The target was mRNA interferase.

Target sequence: MSMSLLRRGQIVLVSFDPTVGSEARKTRPAVVVSNNAANSVAARSSQATITVLPVTSNTARVLPFQVLLPTDATGLDRDSKAQAEQVRTISVTRVIRPVGWVPAELMGAIDEALRVHLSL

Starting nanobody (VHH), numbered sequentially along the chain: EVQLLESGGGEVQPGGSLRLSCAASGFTYSNYNDSWYRQAPGKQREWVSHIASDGGIAYAESVKGRFTISRDNAKNTLYLQMSSLRAEDTAVYYCARVAFSLGLILDVWGQGTLVTVKP

Here is the predicted structure of the unmutated complex.
Amino acid sequence: MSMSLLRRGQIVLVSFDPTVGSEARKTRPAVVVSNNAANSVAARSSQATITVLPVTSNTARVLPFQVLLPTDATGLDRDSKAQAEQVRTISVTRVIRPVGWVPAELMGAIDEALRVHLSL
Amino acid sequence: EVQLLESGGGEVQPGGSLRLSCAASGFTYSNYNDSWYRQAPGKQREWVSHIASDGGIAYAESVKGRFTISRDNAKNTLYLQMSSLRAEDTAVYYCARVAFSLGLILDVWGQGTLVTVKP
Repeated sequence: MSMSLLRRGQIVLVSFDPTVGSEARKTRPAVVVSNNAANSVAARSSQATITVLPVTSNTARVLPFQVLLPTDATGLDRDSKAQAEQVRTISVTRVIRPVGWVPAELMGAIDEALRVHLSL
Repeated sequence: EVQLLESGGGEVQPGGSLRLSCAASGFTYSNYNDSWYRQAPGKQREWVSHIASDGGIAYAESVKGRFTISRDNAKNTLYLQMSSLRAEDTAVYYCARVAFSLGLILDVWGQGTLVTVKP
């Protein structure tokens, strides 16, 4: 048994809704990007949401709104990328388990990817 | 103490079936996601299936159509019905539960149960 806080920069395994109604859900890693006050509320309530960036192991091209996530720095099982263009809100109940963390030095790149994609 | 205890593992021939159970105890939380994982000798633990608090279900591609996850909330027990078993399904199977309460993520694992599919 382990206990942890739900925090910005955490990588979690997430159950995402299917694109076709009767299909089973799909699981992917995701980076938590919502602020920690919101994350704390979500961790206390089953009806609250967090905001995440989905992660994929398809790293053939890394666009300006994407961030490479090395396996050895993050706890992912292979080199991957965070996809700011796929930012989305999920119910906290979709978090299957913690996986790892984005290192502090890469969180600046995550912030910049979001700014690029969202024109902020 | 919050605990998960797996049972139902054993030896079976190819094409056979087994039903794994995972009894949860010490939980007072109403919202939790339950999962099955497996670890074959010399390999990393891999996710097999989950059932979320809202009843949503997912399977790894390697088991889709052959395994069925279910949960009996009255008995606080998680199940994995395995059918059409193959040699590559041989592994120690673990159940896991994640709950959110009091601002914390509670991440609990069982001790595992061995499933062996004979050649």

All structures were generated by a model, and the effects on binding were predicted from those interfaces rather than measured.

The first mutant of the nanobody had glutamate in place of Ala52 in CDR2 and asparagine in place of Ile105 in CDR3. Ala52 had only grazed target Arg25 and Thr93, whereas Ile105 had made a backbone hydrogen bond with target Ser4 and rested against Leu6 and Pro98. The mutant underperformed in silico, so the starting design remained the reference. No reliable binding geometry emerged. A polar amide may have suited the nonpolar leucine and proline poorly, but its effect could not be separated from the glutamate's.

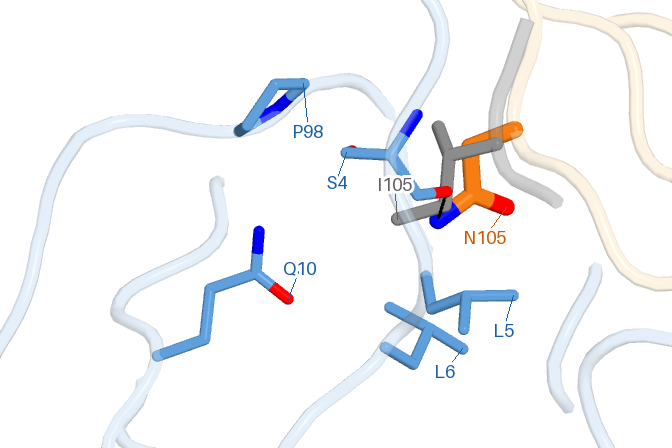
Asparagine (orange) in place of binder Ile105 (gray), with target residues including Ser4, Leu6 and Pro98 in blue. Throughout, dashed lines are the polar contacts of just the one model drawn; the text counts only contacts that most of the models share.

Next came serine in place of Gly56 in CDR2 and glutamate in place of Asp107 in CDR3. Gly56 had brushed target Arg25, while Asp107 had paired with the backbone of target Ser2 and formed a salt bridge with Arg97. The modelled interaction got stronger, and both substitutions entered the reference. Glu107 kept both bonds and also lay against target Pro98, plausibly thanks to its extra methylene. Ser56 only skimmed target Arg25 and Arg94, though neither substitution was tested alone. Elsewhere, binder His50 lost its packing with target Ser15, and binder Asp54 its salt bridge to Arg25.

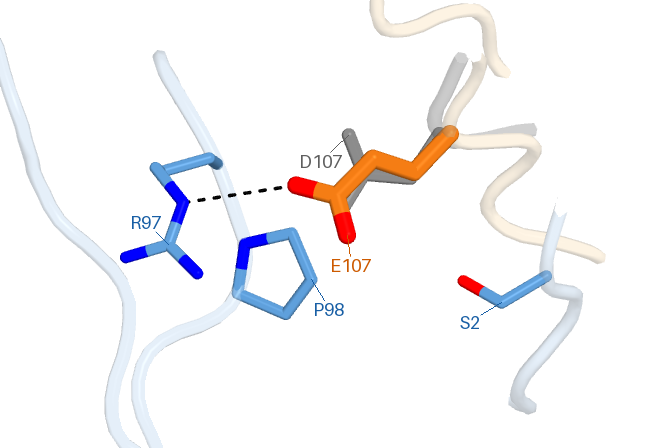
Glutamate in place of binder Asp107, with target Ser2, Arg97 and Pro98.

Isoleucine was then put in place of both Ser35 in CDR1 and His50 in CDR2. His50 had leaned on target Ile96, which Ser35 scarcely reached. The pair was predicted to destabilize the complex and was dropped. The mutant's placement was uncertain, so contacts could not explain why more hydrophobic bulk beside a hydrophobic target residue failed to help.

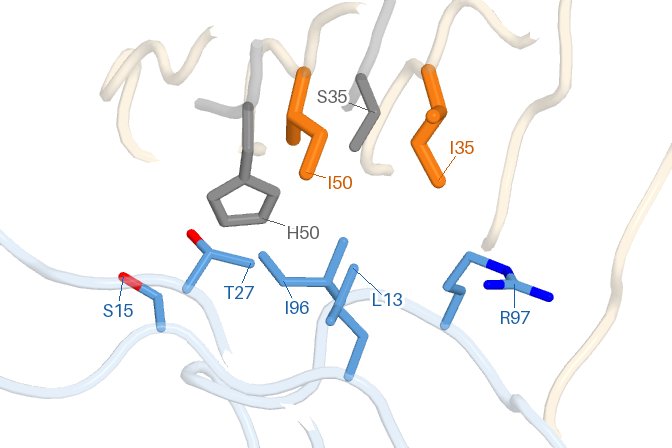
Isoleucines in place of binder His50 and Ser35, near target Ser15, Ile96 and Arg97.

A CDR3 mutant combined aspartate in place of Ser101 with valine in place of Ile105. Ser101 had made marginal contact with target Ala43, and Ile105 had engaged target Ser4, Leu6 and Pro98. This combination underperformed the reference in silico and was set aside. It gave no dependable structure. Both replacements of Ile105 removed nonpolar surface, which suggested that the full side chain mattered, although each came with a second substitution.

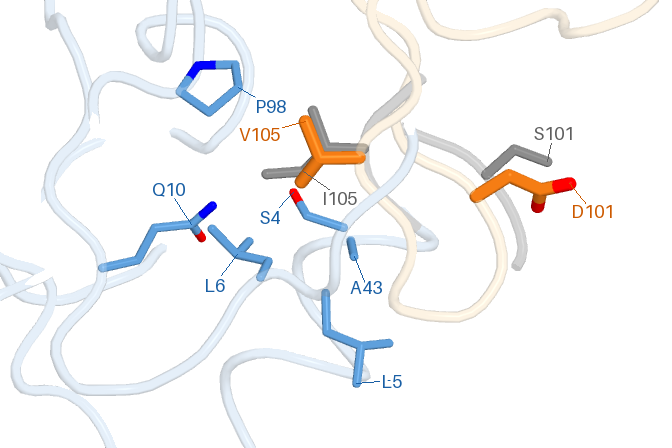
Valine in place of binder Ile105 and aspartate in place of Ser101, near target Ser4, Leu6, Ala43 and Pro98.

Serine in place of Ala58 in CDR2 was paired with isoleucine in place of Leu106 in CDR3. Ala58 had sat against target Arg25, and Leu106 against target Met1 and Met3. Together they were predicted to stabilize the complex, and the mutant became the reference. Ile106 retained both methionine contacts, Ser58 lightly touched target Ser15 and Arg25, and binder Asn33 lost its hydrogen bond to the target Thr93 backbone. The contacts showed no clear source for the gain, though a β-branched isoleucine might have favored an extended backbone alongside the target's N-terminal strand.

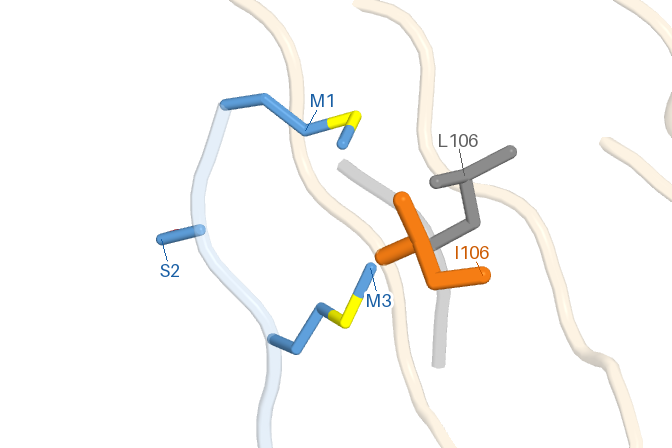
Isoleucine in place of binder Leu106, with target Met1, Ser2 and Met3.

In CDR1, aspartate was tried in place of Asn33, which had hydrogen-bonded to the backbone of target Val95. The modelled interaction got much weaker, and Asn33 stayed. The mutant could not be positioned with confidence. Asparagine's amide can donate a hydrogen bond to a backbone carbonyl, whereas the similarly sized aspartate cannot, so the substitution probably traded that bond for a poorly accommodated charge.

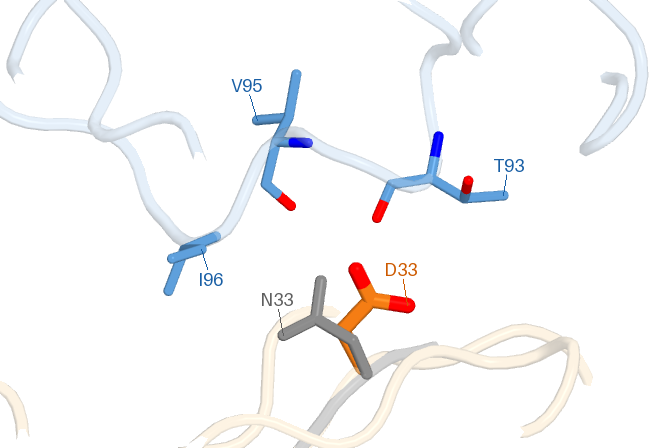
Aspartate in place of binder Asn33, overlaid on the reference pose beside target Thr93, Val95 and Ile96.

Another mutant carried valine in place of Ile106, the CDR3 residue lying against target Met1 and Met3. It underperformed in silico, leaving isoleucine in the reference. Valine still met both methionines, so no lost partner accounted for the result. It is also β-branched but one carbon smaller, and may have covered them less fully.

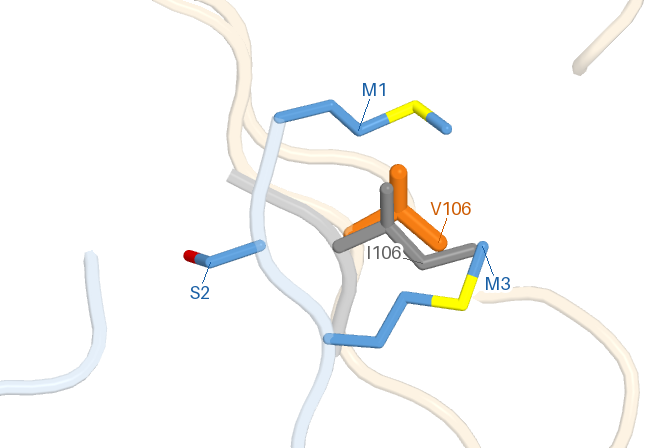
Valine in place of binder Ile106, with target Met1, Ser2 and Met3.

Two CDR1 substitutions followed, isoleucine in place of Tyr29 and aspartate in place of Ser35. Tyr29 had lacked any consistent target contact, and Ser35 had just reached target Ile96. The prediction was a strongly destabilized complex, and neither was kept. No trustworthy arrangement was found. A carboxylate beside the nonpolar Ile96 could have been costly, or removing the tyrosine could have disturbed the loop.

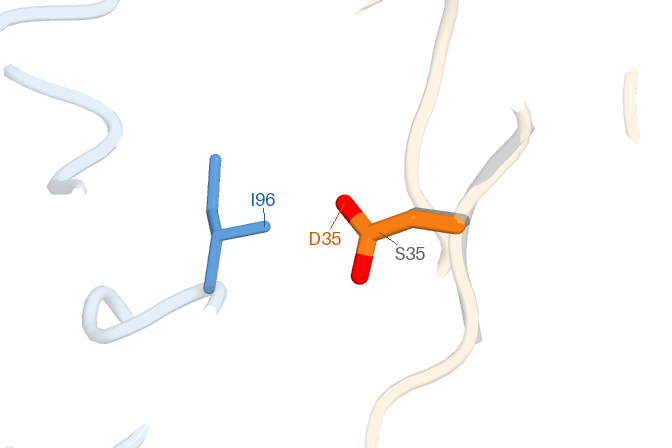
Aspartate in place of binder Ser35, superimposed on the reference pose near target Ile96.

Alanine in place of Ser58 and aspartate in place of Glu107 restored two of the binder's starting residues. Ser58 had grazed target Ser15 and Arg25, while Glu107 had engaged target Ser2, Arg97 and Pro98. In silico, the mutant underperformed by a wide margin and was discarded. Its binding mode was unresolved. The result fitted a preference for glutamate's longer reach, but the serine may also have contributed.

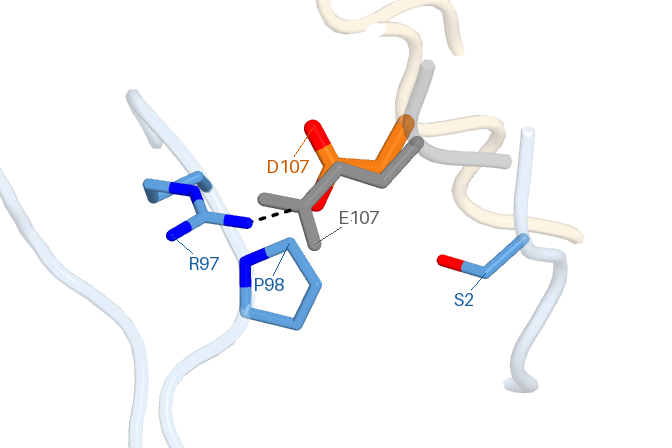
Aspartate in place of binder Glu107, with target Ser2, Arg97 and Pro98.

Asparagine was introduced in place of His50, the CDR2 residue resting on target Ile96. This mutant outperformed the reference in silico and replaced it. Asn50 lay against the same isoleucine, so the gain brought no new partner. A compact polar side chain may have fitted better than the imidazole ring, a reading compatible with the earlier decline of the mutant containing Ile50.

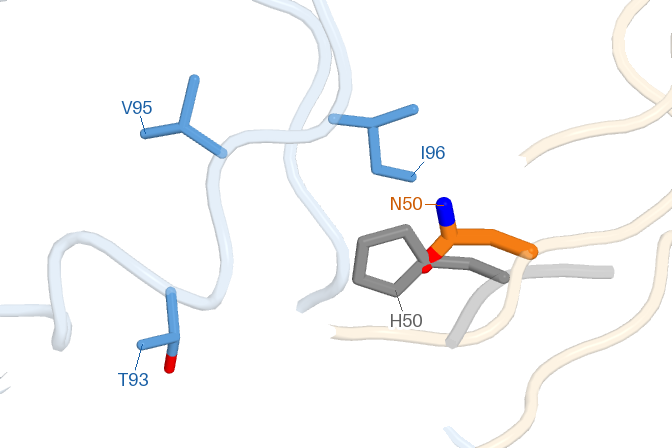
Asparagine in place of binder His50, with target Thr93, Val95 and Ile96.

Serine went in place of Asn31 in CDR1, where the asparagine had contacted target Ser46. The modelled interaction was essentially unchanged, and the reference kept Asn31. The shorter serine only brushed Ser46, and binder Val98 lost its packing against target Ile96. Close contact from position 31 therefore seemed to contribute little.

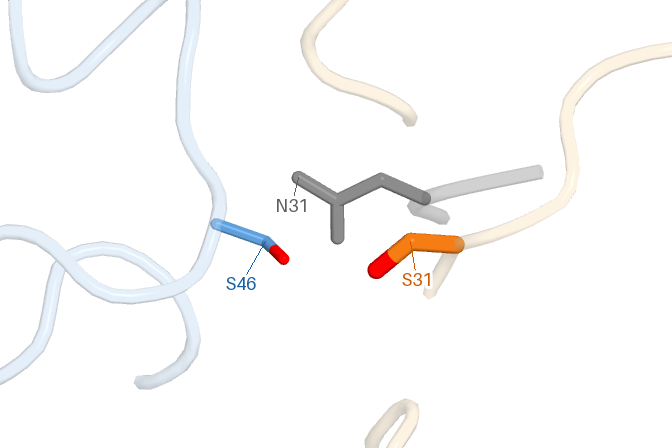
Serine in place of binder Asn31, beside target Ser46.

Isoleucine in place of binder Ser35, which had lightly touched target Ile96, was then tested alone. Predicted stability stayed about level, and the substitution was not adopted. Ile35 nestled against target Ile96 and Arg97, and hydrogen bonds appeared from binder Tyr37 to target Arg97 and from binder Ser58 to target Thr27. However, binder Trp47 and Val98 no longer packed against Ile96, so gains and losses may have cancelled. This hinted that Ile50 had been the liability in the earlier double mutant, although the background had since changed.

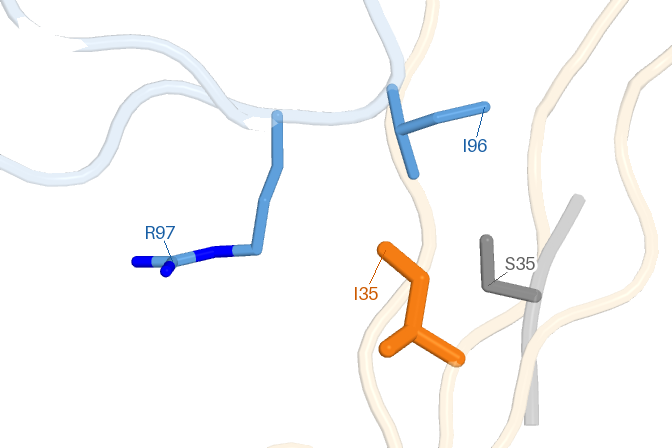
Isoleucine in place of binder Ser35, with target Ile96 and Arg97.

In CDR3, tyrosine was put in place of Ser101, which had skimmed Ala43 on a target helix. The modelled interaction got stronger, and Tyr101 joined the reference. Despite its large ring, the tyrosine also made only slight contact with Ala43, leaving the improvement unexplained.

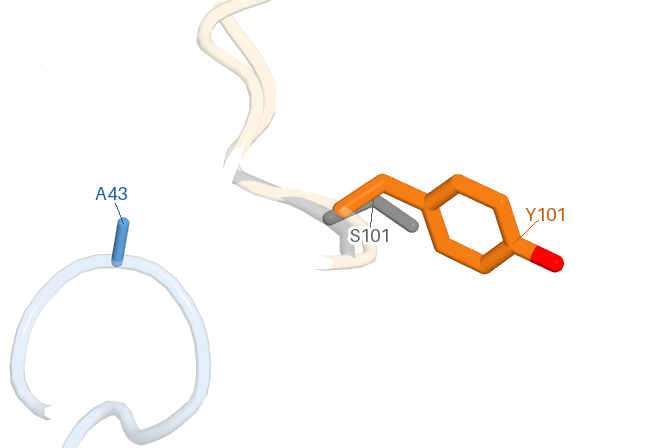
Tyrosine in place of binder Ser101, beside target Ala43.

Tyrosine in place of Ser53 in CDR2 came together with methionine in place of Tyr101 in CDR3. The old residues had grazed target Thr93 and Ala43, respectively. The pair was predicted to destabilize the complex greatly and was not retained. Tyr53 nevertheless hydrogen-bonded to the side chain and backbone of target Ser46 and pressed against both Ser46 and Thr93, while Met101 hardly reached Ala43. Binder Asn33 regained its bond to Thr93 but lost its hydrogen bond and packing with target Ile96, and binder Val2 lost its contact with target Met1. The bulky Tyr53 may have shifted the binder off more useful contacts, or removing Tyr101 may have been costly.

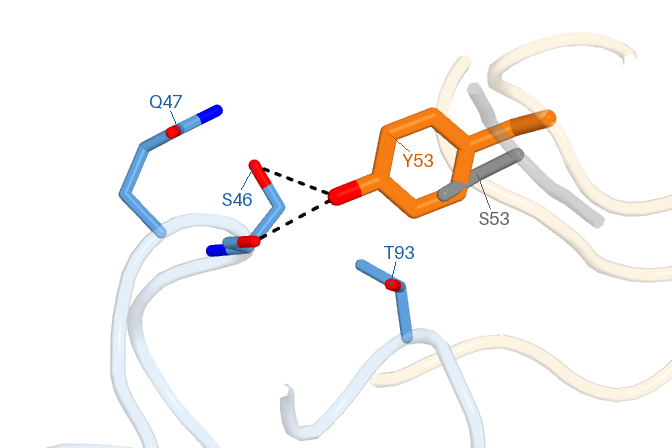
Tyrosine in place of binder Ser53, with target Ser46, Gln47 and Thr93.

The next mutant had tryptophan in place of Val98, a CDR3 residue seated against target Ile96 and Arg97. It underperformed severely in silico, so valine stayed. The model settled on no convincing complex. An indole was probably too large for the space between the base of CDR3 and this target strand.

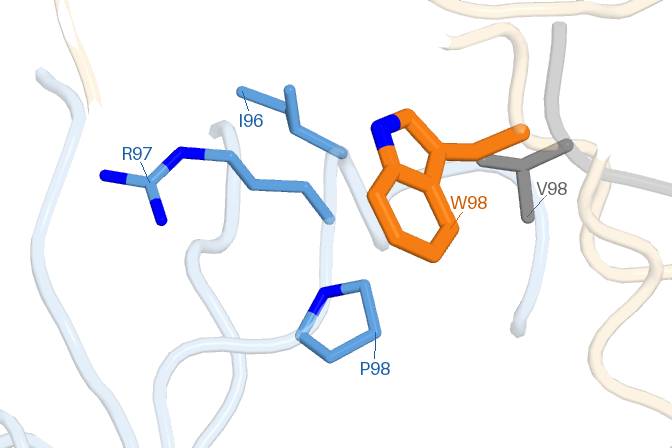
Tryptophan in place of binder Val98, with target Ile96, Arg97 and Pro98.

Aspartate in place of Asn33 in CDR1 was combined with threonine in place of Ser58 in CDR2. In this reference, Asn33 had hydrogen-bonded to the backbone of target Val95 and Ile96 and lain against Ile96, while Ser58 had brushed target Ser15 and Thr27. The modelled interaction became far weaker, and both substitutions were dropped. The binding geometry was unreliable. As with Asp33 alone, loss of the amide donor was a likely cause, and threonine's own effect remained unknown.

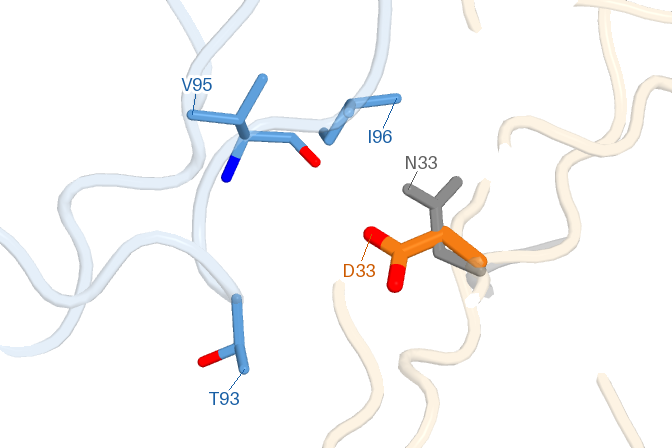
Aspartate in place of binder Asn33, laid over the reference pose near target Thr93, Val95 and Ile96.

Glutamate was tried in place of Leu102 in CDR3, which had made glancing contact with target Arg44. The mutant performed about as well as the reference in silico, and Leu102 was kept. Glu102 also only grazed the arginine and formed no salt bridge, perhaps because both charges stayed solvated.

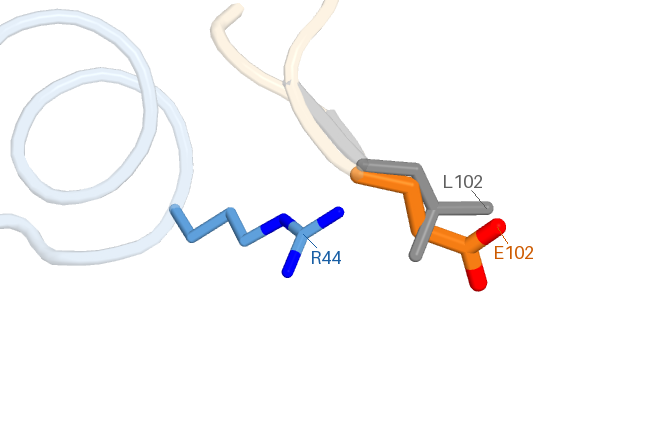
Glutamate in place of binder Leu102, beside target Arg44.

The best design was the reference carrying Asn50, Ser56, Ser58, Tyr101, Ile106 and Glu107. It far outperformed the starting nanobody in silico, and its interface was predicted with confidence.

Final sequence: EVQLLESGGGEVQPGGSLRLSCAASGFTYSNYNDSWYRQAPGKQREWVSNIASDGSISYAESVKGRFTISRDNAKNTLYLQMSSLRAEDTAVYYCARVAFYLGLIIEVWGQGTLVTVKP

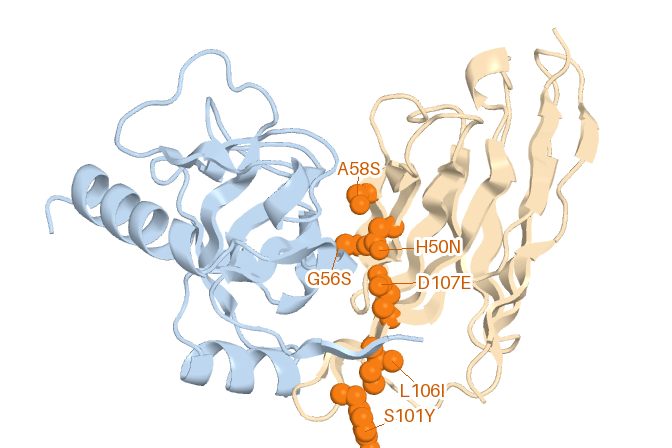
The whole final complex, with the target pale blue, the binder pale orange and the side chains that differed from the start as orange spheres.

Overall, the predictions favored a binder that engaged both the target's N-terminal strand and its Val95 to Pro98 segment. In CDR3, Ile105 and Glu107 paired with the backbone of target Ser4 and Ser2. Isoleucine was the preferred residue among those tried at binder positions 105 and 106, facing target Leu5, Leu6, Pro98 and Met1. At position 107, the favored designs had a long acidic side chain that reached both target Arg97 and Pro98. Binder Phe100, never varied, covered target Ala43, Val92 and Val95.

Around target Ile96 and Arg97, the predictions favored a neutral hydrogen-bond donor at binder position 33, a compact amide at 50 and a small hydrophobic residue at 98, alongside framework Tyr37, Trp47 and Trp109. Tyrosine was preferred at 101 for unclear reasons, while positions 31 and 102 tolerated the substitutions tried. The predictions argued against aspartate at 33, tryptophan at 98 and valine at 106. On the weaker evidence of double mutants, they also disfavored a negative charge at 35, a bulky ring at 53 and a smaller or polar residue at 105.